# Fitting a nanobody to a polar face of CcmA

The site on the cell shape determination protein CcmA from Bacteroidota posed a problem of mixed chemistry. Its strands presented a few aliphatic side chains among serines, threonines, asparagines and charged groups, so a binder had to cover the nonpolar patches while offering partners to the polar groups it shielded from water.

Target sequence: MKKKVGVMADSPDRLNVIVEGSKIIGDFIAESNVRIDGEIQGNVSSSAKIVIGQTGTITGNLICADADVEGRIEGTLKVEGLLTLRSKAKVTGEIVTAKIQIEEGAEFSGQCKMSNFSSETATSRSKENSLQEDVVY

Starting nanobody: EVQLVESGGGLVQPGRSLTLSCAASGFISDNDFMGWYRQAPGKQRELVAAILLVVTIYADSVKGRFTISRDNAKNSIYLQMNSLRPEDTALYYCARERWSRGSGYSVVWGQGTQVTVSS

Predicted structure:
């Protein structure tokens, strides 16, 4: 009976490390935190945190709960929570994340879209809006 | 070329559930991002949920209530929406997002399906 329950109370006990000099051509799928100091050509996915070290490079797509980038990424990053771009980070492509922290010096080329905007103003929307349905597709 | 068609929207009362479907008319790879976005009147389109391979992410406002899933046999993705709130009222879009080294980033959008949550 395997599971991915208790994510908040259940920090991964193990860290997957792809050390400098390693190269993966293919997809890397993990449920643990991952530190990448080598090269991955393919997609990288983790239900936990991914750290791209200064020597790490990813060419492909990345999805994870949180990410911390010192190295280089070409592709699309979708981060559920916090994406941190450290001062030597180089990211080219598309970013979607709930929160982003960018250190001075980080390079990013592409689009960044925020997925979490919380204006927690309790505004109820009552609308008796127009009943016009003459615009159809 | 792929086309996406959403369905399953409608008017529902708060607290109820609704399932959105998105059927693709072309090949969708497990290596593509598939996702649901939504746009309320006067607001920017925002990510609701995305899936790549087997990992899913969700906007904070829908975590625990919405579930994205993919059915490759039916070439479709779904959004199960539970415990709906008036704030979930929006036009919901399915998207396929792809990045490749030669072509860069591209996205295919559906035309959207309306979800209205109202007493």

Every structure and binding effect described here was predicted by computation, not measured. Each design was made from, and compared with, the best so far, called the reference. Numbering is sequential along each chain, with no antibody scheme, and residues belong to the binder unless identified as the target's.

## Asn31 to Ser, Leu53 to Asn, Trp99 to Tyr and Arg101 to His

Initially, Asn31 hydrogen-bonded to target Asn43 and Asn61, and Leu53 lay against target Asp27 and Ile29. In CDR3, Trp99 covered target Thr59, Gly60, Glu74 and Gly75, while Arg101 hydrogen-bonded to target Thr59 and formed a salt bridge with target Glu74. The predicted affinity conferred by these edits exceeded that of the starting nanobody, and the design became the reference.

In a shifted pose, Ser31 hydrogen-bonded to target Asp27 and Asn43, and Asn53 to target Asp27 and Ser45. Tyr99 rested on target Glu74 and Gly75, and His101 hydrogen-bonded to that glutamate, while Asp60 left target Asn116. Polar partners for target Asp27 may have helped, although no edit was isolated.

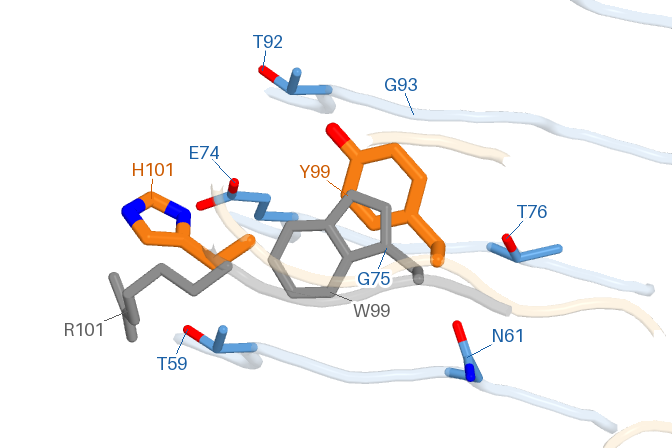
Trp99 to Tyr and Arg101 to His near target Thr59, Glu74 and Gly75, with old side chains gray, new ones orange and target residues blue. Each close-up shows one of several predicted models, with close polar atoms joined by dashes; only those that persist from model to model count as bonds in the text.

## Tyr99 to Ser

The Tyr99 ring had rested on target Glu74 and Gly75. With serine installed, the nanobody was predicted to be an equivalent binder, and the reference kept tyrosine. The pose moved and Ser99 hydrogen-bonded to target Asn61, which may have offset the lost packing.

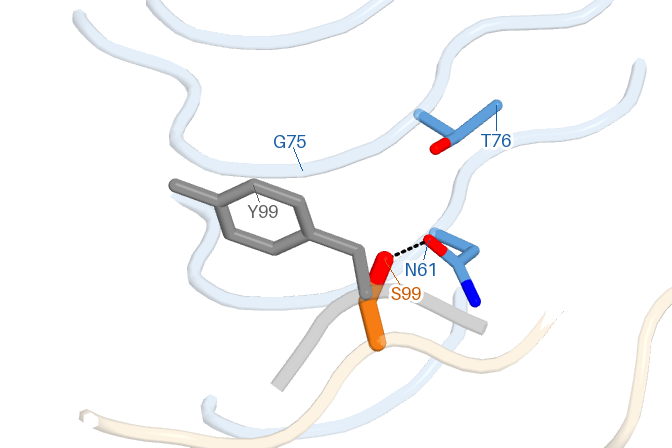
Tyr99 to Ser near target Asn61, Gly75 and Thr76, with the old binder laid onto the new pose.

## Phe33 to Thr

Phe33 in CDR1 spanned target Asn61, Ile63, Thr76 and Lys78. On this prediction, threonine made binding stronger, and it was carried forward.

Thr33 touched only target Lys78. As the pose shifted, Leu52 reached target Ser45 and Tyr99 reached target Thr59 and Gly60, while Asn53 lost its packing against target Ser45 and Tyr105 left target Glu94. Removing a bulky ring may have let the neighboring loops settle more favorably.

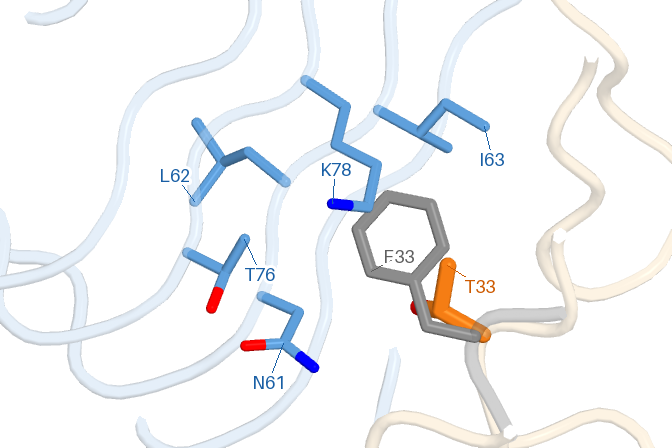
Phe33 to Thr near target Asn61, Ile63, Thr76 and Lys78.

## Thr33 to Tyr, Ala50 to Met and Asn53 to Trp

Thr33 contacted target Lys78, Ala50 grazed target Ile63 and Lys78, and Asn53 lay against target Ile29. The predicted affinity conferred by these edits trailed far behind that of the reference, and they were dropped. The variant could not be placed reliably on the target. Every edit added bulk, so crowding was a plausible cause.

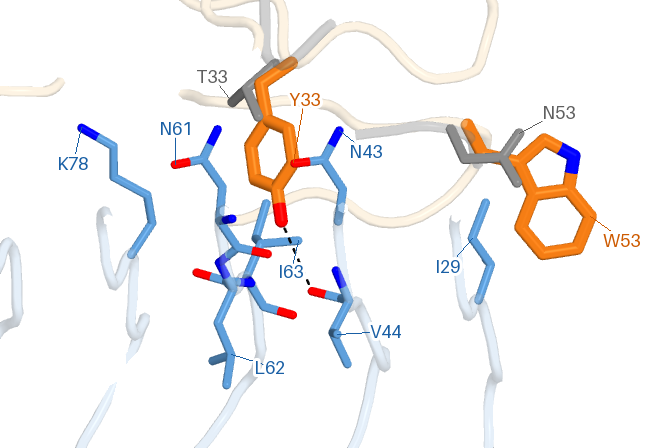
Thr33 to Tyr and Asn53 to Trp with target Ile29, Asn61, Ile63 and Lys78.

## Leu52 to Phe

Leu52 in CDR2 sat on target Asn43, Ser45 and Ile63. With phenylalanine installed, the nanobody was expected to be an inferior binder, so leucine stayed.

Phe52 kept those contacts and added target Asp27 and Ile29. CDR3 gained contacts with target Gly42, Gln41 and Asn61, but its Tyr99 lost target Gly75 and Glu74, including a hydrogen bond. The larger ring may have disturbed the overall fit despite touching more surface.

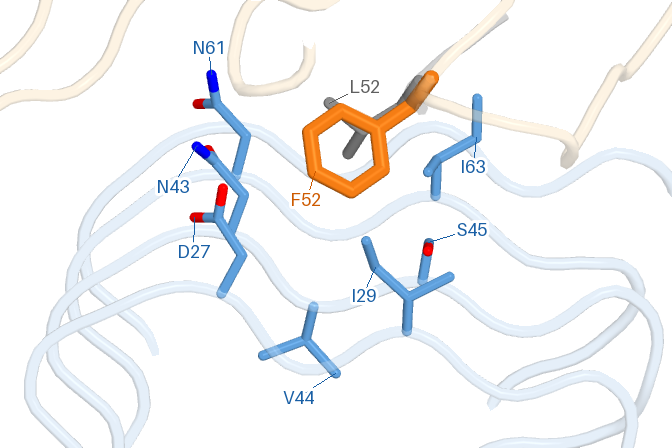
Leu52 to Phe among target Asp27, Ile29, Asn43, Ser45 and Ile63.

## Tyr99 to Trp

Tyr99 covered target Thr59, Gly60, Glu74 and Gly75 and hydrogen-bonded to the glutamate. On this prediction, tryptophan left binding essentially unchanged, and the reference stood. Trp99 retained only target Thr59 and Gly60. Like the serine result, this suggested a tolerant position.

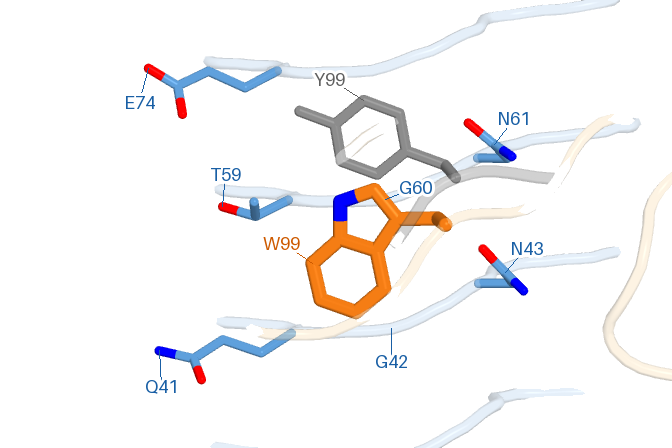
Tyr99 to Trp near target Thr59, Gly60 and Glu74.

## Val55 to Gln and Tyr58 to Trp

In CDR2, Val55 contacted target Ser45, Ser46 and Ile63, and Tyr58 made a backbone hydrogen bond to target Glu80. The computed affinity conferred by the pair fell far below that of the reference, and neither edit was kept.

Gln55 hydrogen-bonded to the backbone of target Ser47 but left target Ile63. Trp58 found no lasting partner, and Lys63 stopped packing against target Glu80. These losses probably outweighed the packing gained by Ala50, Leu52 and Ile57.

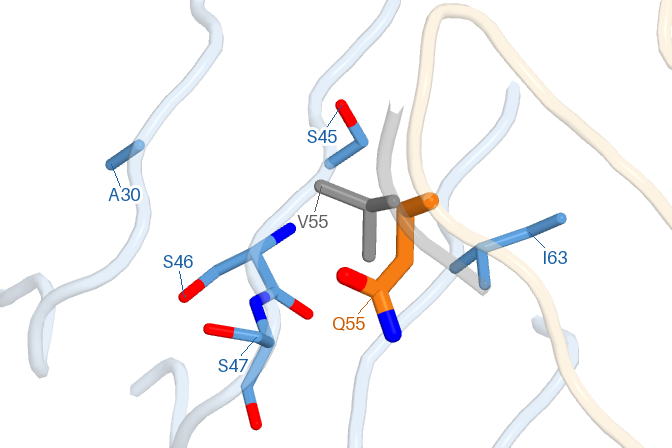
Val55 to Gln near target Ser45, Ser46, Ser47 and Ile63.

## Ala59 to Gln and Glu97 to Tyr

Ala59 brushed target Ser115 and Asn116. Glu97 in CDR3 formed a salt bridge with target Lys78, although it also lay near the like charge of target Glu94. With both edits installed, the nanobody was modelled as a far inferior binder and was set aside. No dependable pose emerged. Losing the salt bridge may have cost more than relieving the repulsion returned.

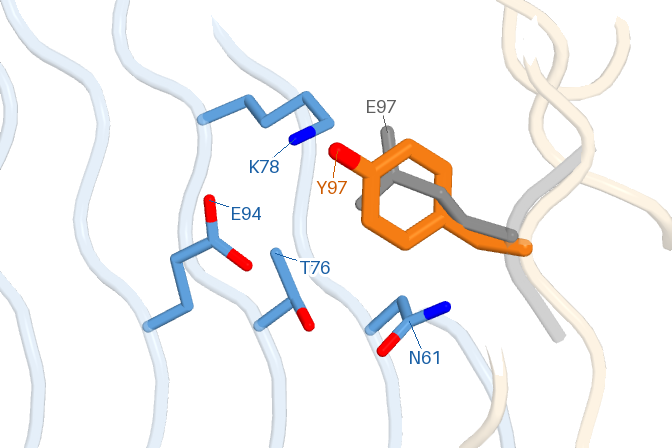
Glu97 to Tyr, laid onto the earlier pose, with target Lys78 and Glu94.

## Tyr58 to Phe and Tyr99 to His

Tyr58 had a backbone hydrogen bond to target Glu80, while Tyr99 covered target Thr59, Gly60, Glu74 and Gly75. On this prediction, the pair made binding stronger, and both edits entered the reference.

Phe58 preserved the backbone bond, which needed no side-chain hydroxyl. His99 kept only target Thr59 and Gly60, and framework Glu46 gained contact with target Phe117. These contacts did not clearly explain the improvement.

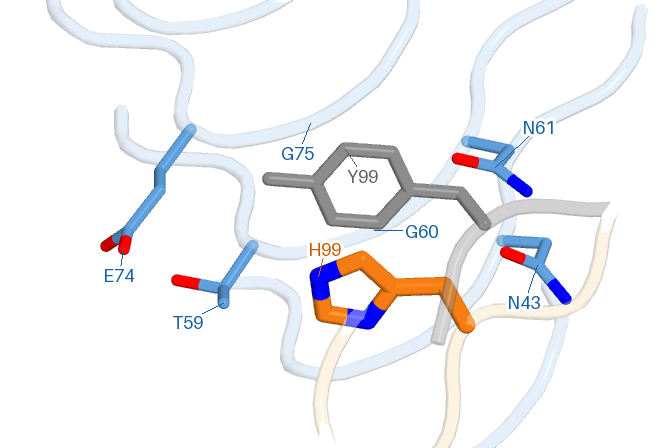
Tyr99 to His near target Thr59, Gly60, Glu74 and Gly75.

## Asn53 to Thr and Phe58 to Tyr

Asn53 hydrogen-bonded to target Asp27 and Ser45 and touched target Ile29, and Phe58 held the backbone bond to target Glu80. The predicted affinity conferred by these edits trailed that of the reference by a wide margin, and both were discarded. The binding geometry was uncertain. Because earlier references had carried Tyr58, suspicion fell on Thr53, whose short, branched side chain may not have reached the amide's partners.

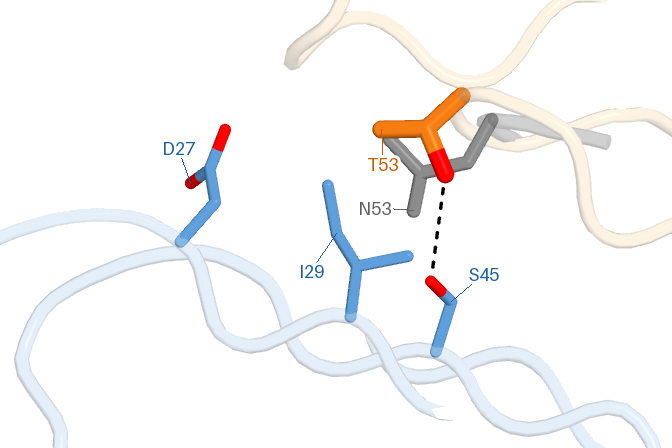
Asn53 to Thr with target Asp27, Ile29 and Ser45.

## Ala50 to Asp, Asn53 to Arg, Glu97 to Ser and His101 to Gln

Ala50 grazed target Ile63 and Lys78, and Glu97 paired with that lysine. Asn53 hydrogen-bonded to target Asp27 and Ser45, and His101, by this stage, to target Gln41. With these edits installed, the nanobody was predicted to be a much poorer binder, and the reference was retained. The model settled on no credible complex, possibly because the salt bridge and the Asn53 hydrogen bonds were disrupted together.

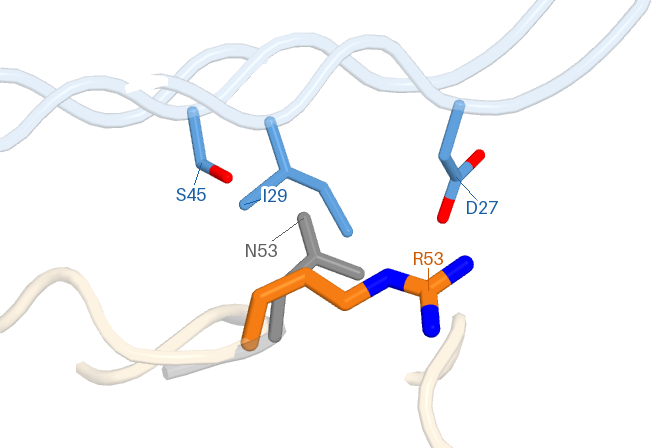
Asn53 to Arg, laid onto the earlier pose, with target Asp27, Ile29 and Ser45.

## Phe58 to Lys, Glu97 to Gln and His101 to Ser

Phe58, Glu97 and His101 engaged target Glu80, Lys78 and Gln41, respectively. On this prediction, replacing them made binding far weaker, and the design was dropped. Its pose was too doubtful to interpret. Glutamine has roughly the shape of glutamate without the charge, so the result was consistent with a need for the salt bridge, though the other edits could have contributed.

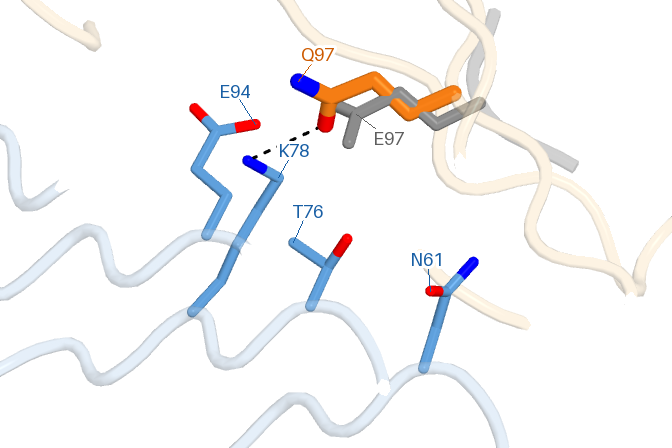
Glu97 to Gln with target Thr76, Lys78 and Glu94.

## Leu52 to Asp, Val55 to Tyr, Glu97 to Arg and His101 to Tyr

Leu52 and Val55 covered target Ile63 and its polar neighbors, Glu97 paired with target Lys78, and His101 hydrogen-bonded to target Gln41. The modelled affinity conferred by this set was far below that of the reference, which remained in place. No reliable placement was found. Likely liabilities included a charge against target Ile63 and an arginine facing the positive target Lys78.

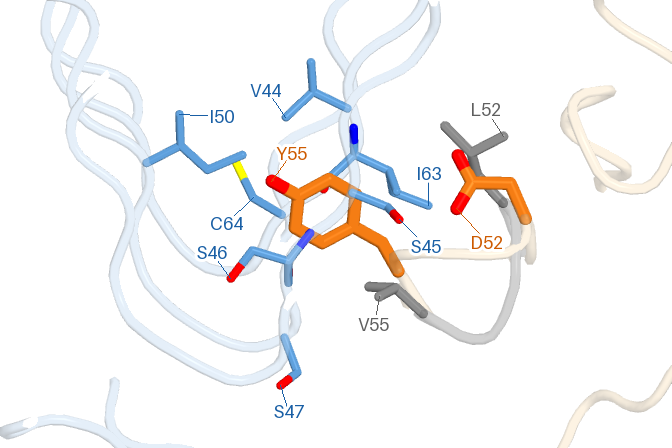
Val55 to Tyr and Leu52 to Asp, laid onto the earlier pose, with target Ser45, Ser46 and Ile63.

## Ser31 to Lys and Phe58 to His

Ser31 hydrogen-bonded to target Asp27, and backbone bonds linked Ser31 to target Asn43 and Phe58 to target Glu80. With lysine and histidine installed, the nanobody was expected to be a far inferior binder, and neither was adopted.

Both backbone bonds survived, Lys31 formed a salt bridge with target Asp27, and Thr33 and His99 gained contacts, while Glu46 left target Phe117. The contacts did not account for so large a decline, although an exposed salt bridge often repays little of the cost of immobilizing a lysine.

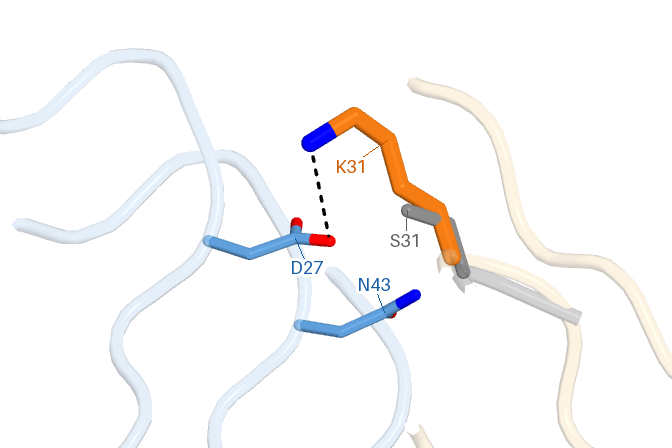
Ser31 to Lys near target Asp27 and Asn43.

## Ser31 to Gln, Val55 to Ser, Ile57 to Asn and His101 to Ser

Ser31 hydrogen-bonded to target Asp27 and Asn43, and His101 to target Gln41. Val55 lay on target Ile63 and Ser45 through Ser47, and Ile57 on target Ile63, Lys78 and Glu80. On this prediction, the edits made binding much weaker, and none was kept. The complex could not be modelled with confidence. Polar residues at binder positions 55 and 57 may have stripped nonpolar cover from target Ile63.

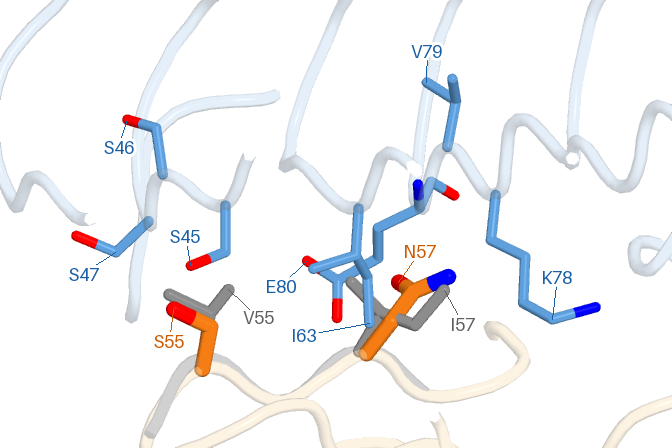
Val55 to Ser and Ile57 to Asn, laid onto the earlier pose, with target Ile63, Lys78 and Glu80.

## Ala50 to Phe, Arg98 to Ser and His101 to Thr

Ala50 lightly touched target Ile63 and Lys78, Arg98 skimmed target Asn61, and His101 hydrogen-bonded to target Gln41. The predicted affinity conferred by these edits fell well short of that of the reference, a large decline, and they were discarded.

Phe50 pressed against target Lys78, and framework Tyr37 lost its hydrogen bond to that lysine. Ser98 and Thr101 made only glancing contacts, though His99 and Tyr105 gained some packing. The new ring may have disrupted the lysine's polar surroundings, with the loss of His101 as another possible cause.

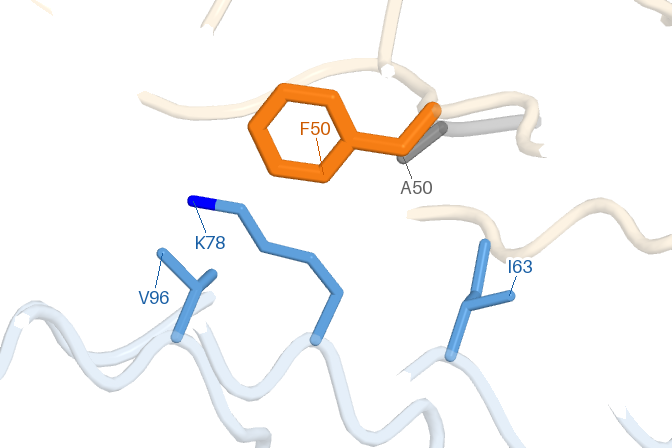
Ala50 to Phe near target Ile63, Lys78 and Val96.

## Leu52 to Gln, Val55 to Leu, His99 to Gln and Tyr105 to His

Leu52 and Val55 shared target Ser45 and Ile63, His99 lay on target Thr59 and Gly60, and Tyr105 grazed target Asn61, Thr76 and Glu94. With these edits installed, the nanobody was computed to be a far inferior binder, and the reference stood. No trustworthy pose was obtained. Since position 99 had accepted varied residues, altered polarity and shape over target Ile63 seemed a likelier cause.

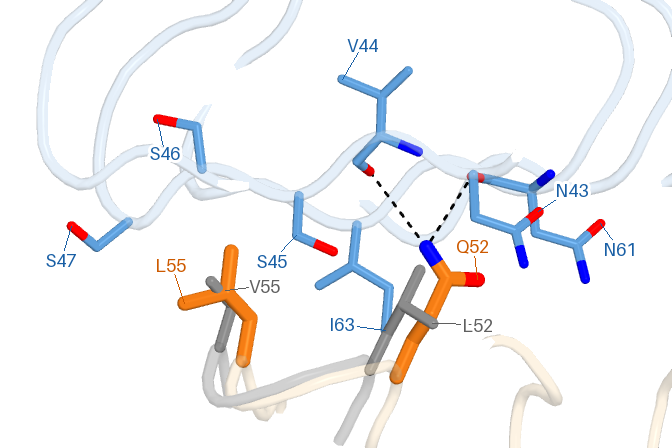
Leu52 to Gln and Val55 to Leu with target Asn43, Ser45 and Ile63.

## His99 to Tyr, Ser100 to Thr and Tyr105 to Arg

In CDR3, His99 touched target Thr59 and Gly60, Ser100 had no consistent partner, and Tyr105 only skimmed target Asn61, Thr76 and Glu94. On this prediction, the edits made binding stronger, and all were carried forward.

Arg105 hydrogen-bonded to target Thr76 and formed a salt bridge with target Glu94. Tyr99 regained target Gly75 and Glu74, including the hydrogen bond, while Thr100 remained unengaged and Glu46 left target Phe117. A positive charge may have suited target Glu94, which had lain close to the binder's Glu97, but its contribution was not isolated.

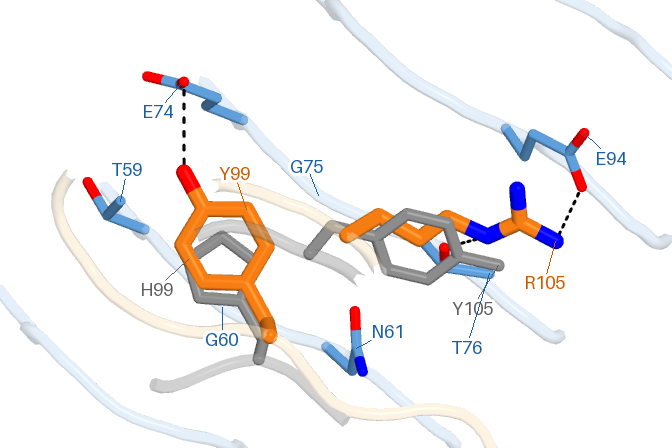
His99 to Tyr and Tyr105 to Arg near target Thr59, Glu74, Thr76 and Glu94.

## The combined edits

The best design overall carried Asn31 to Ser, Phe33 to Thr, Leu53 to Asn, Tyr58 to Phe, Trp99 to Tyr, Ser100 to Thr, Arg101 to His and Tyr105 to Arg. It was predicted to bind far better than the starting nanobody, and its interface was modelled with confidence.

Final sequence: EVQLVESGGGLVQPGRSLTLSCAASGFISDSDTMGWYRQAPGKQRELVAAILNVVTIFADSVKGRFTISRDNAKNSIYLQMNSLRPEDTALYYCARERYTHGSGRSVVWGQGTQVTVSS

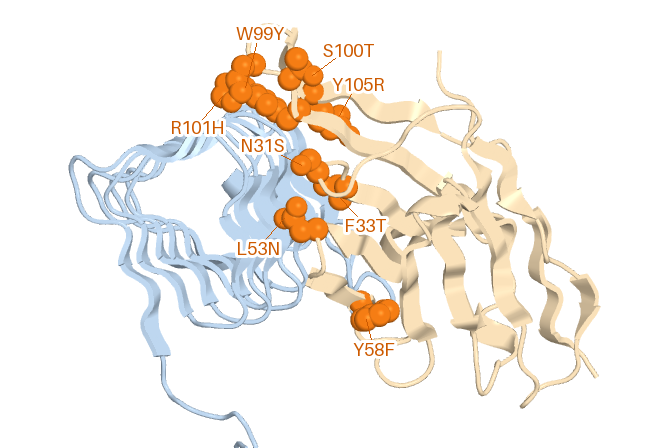
The final complex, with the target pale blue, the binder pale orange and side chains that differ from the start as orange spheres.

## What the predictions favored

The predictions favored an aliphatic center, with Leu52, Val55 and Ile57 over target Ile63. Beside it, they favored an acid at position 97 and the Tyr37 hydroxyl as partners for target Lys78, flanked by small residues at 33 and 50. Compact polar side chains, Ser31 and Asn53, suited target Asp27, while the Phe58 backbone bond and Lys63 engaged target Glu80. In CDR3, the favored combination placed His101 by target Gln41 and Thr59 and a positive Arg105 by target Glu94. Position 99 tolerated several side chains.

Single edits argued against phenylalanine at 33 or 52. Less directly, combined edits argued against removing the charge of Glu97, enlarging Ala50, replacing Asn53 or making the aliphatic center polar. Overall, the predictions favored side chains matched to the surface in size and polarity over those that merely added contacts.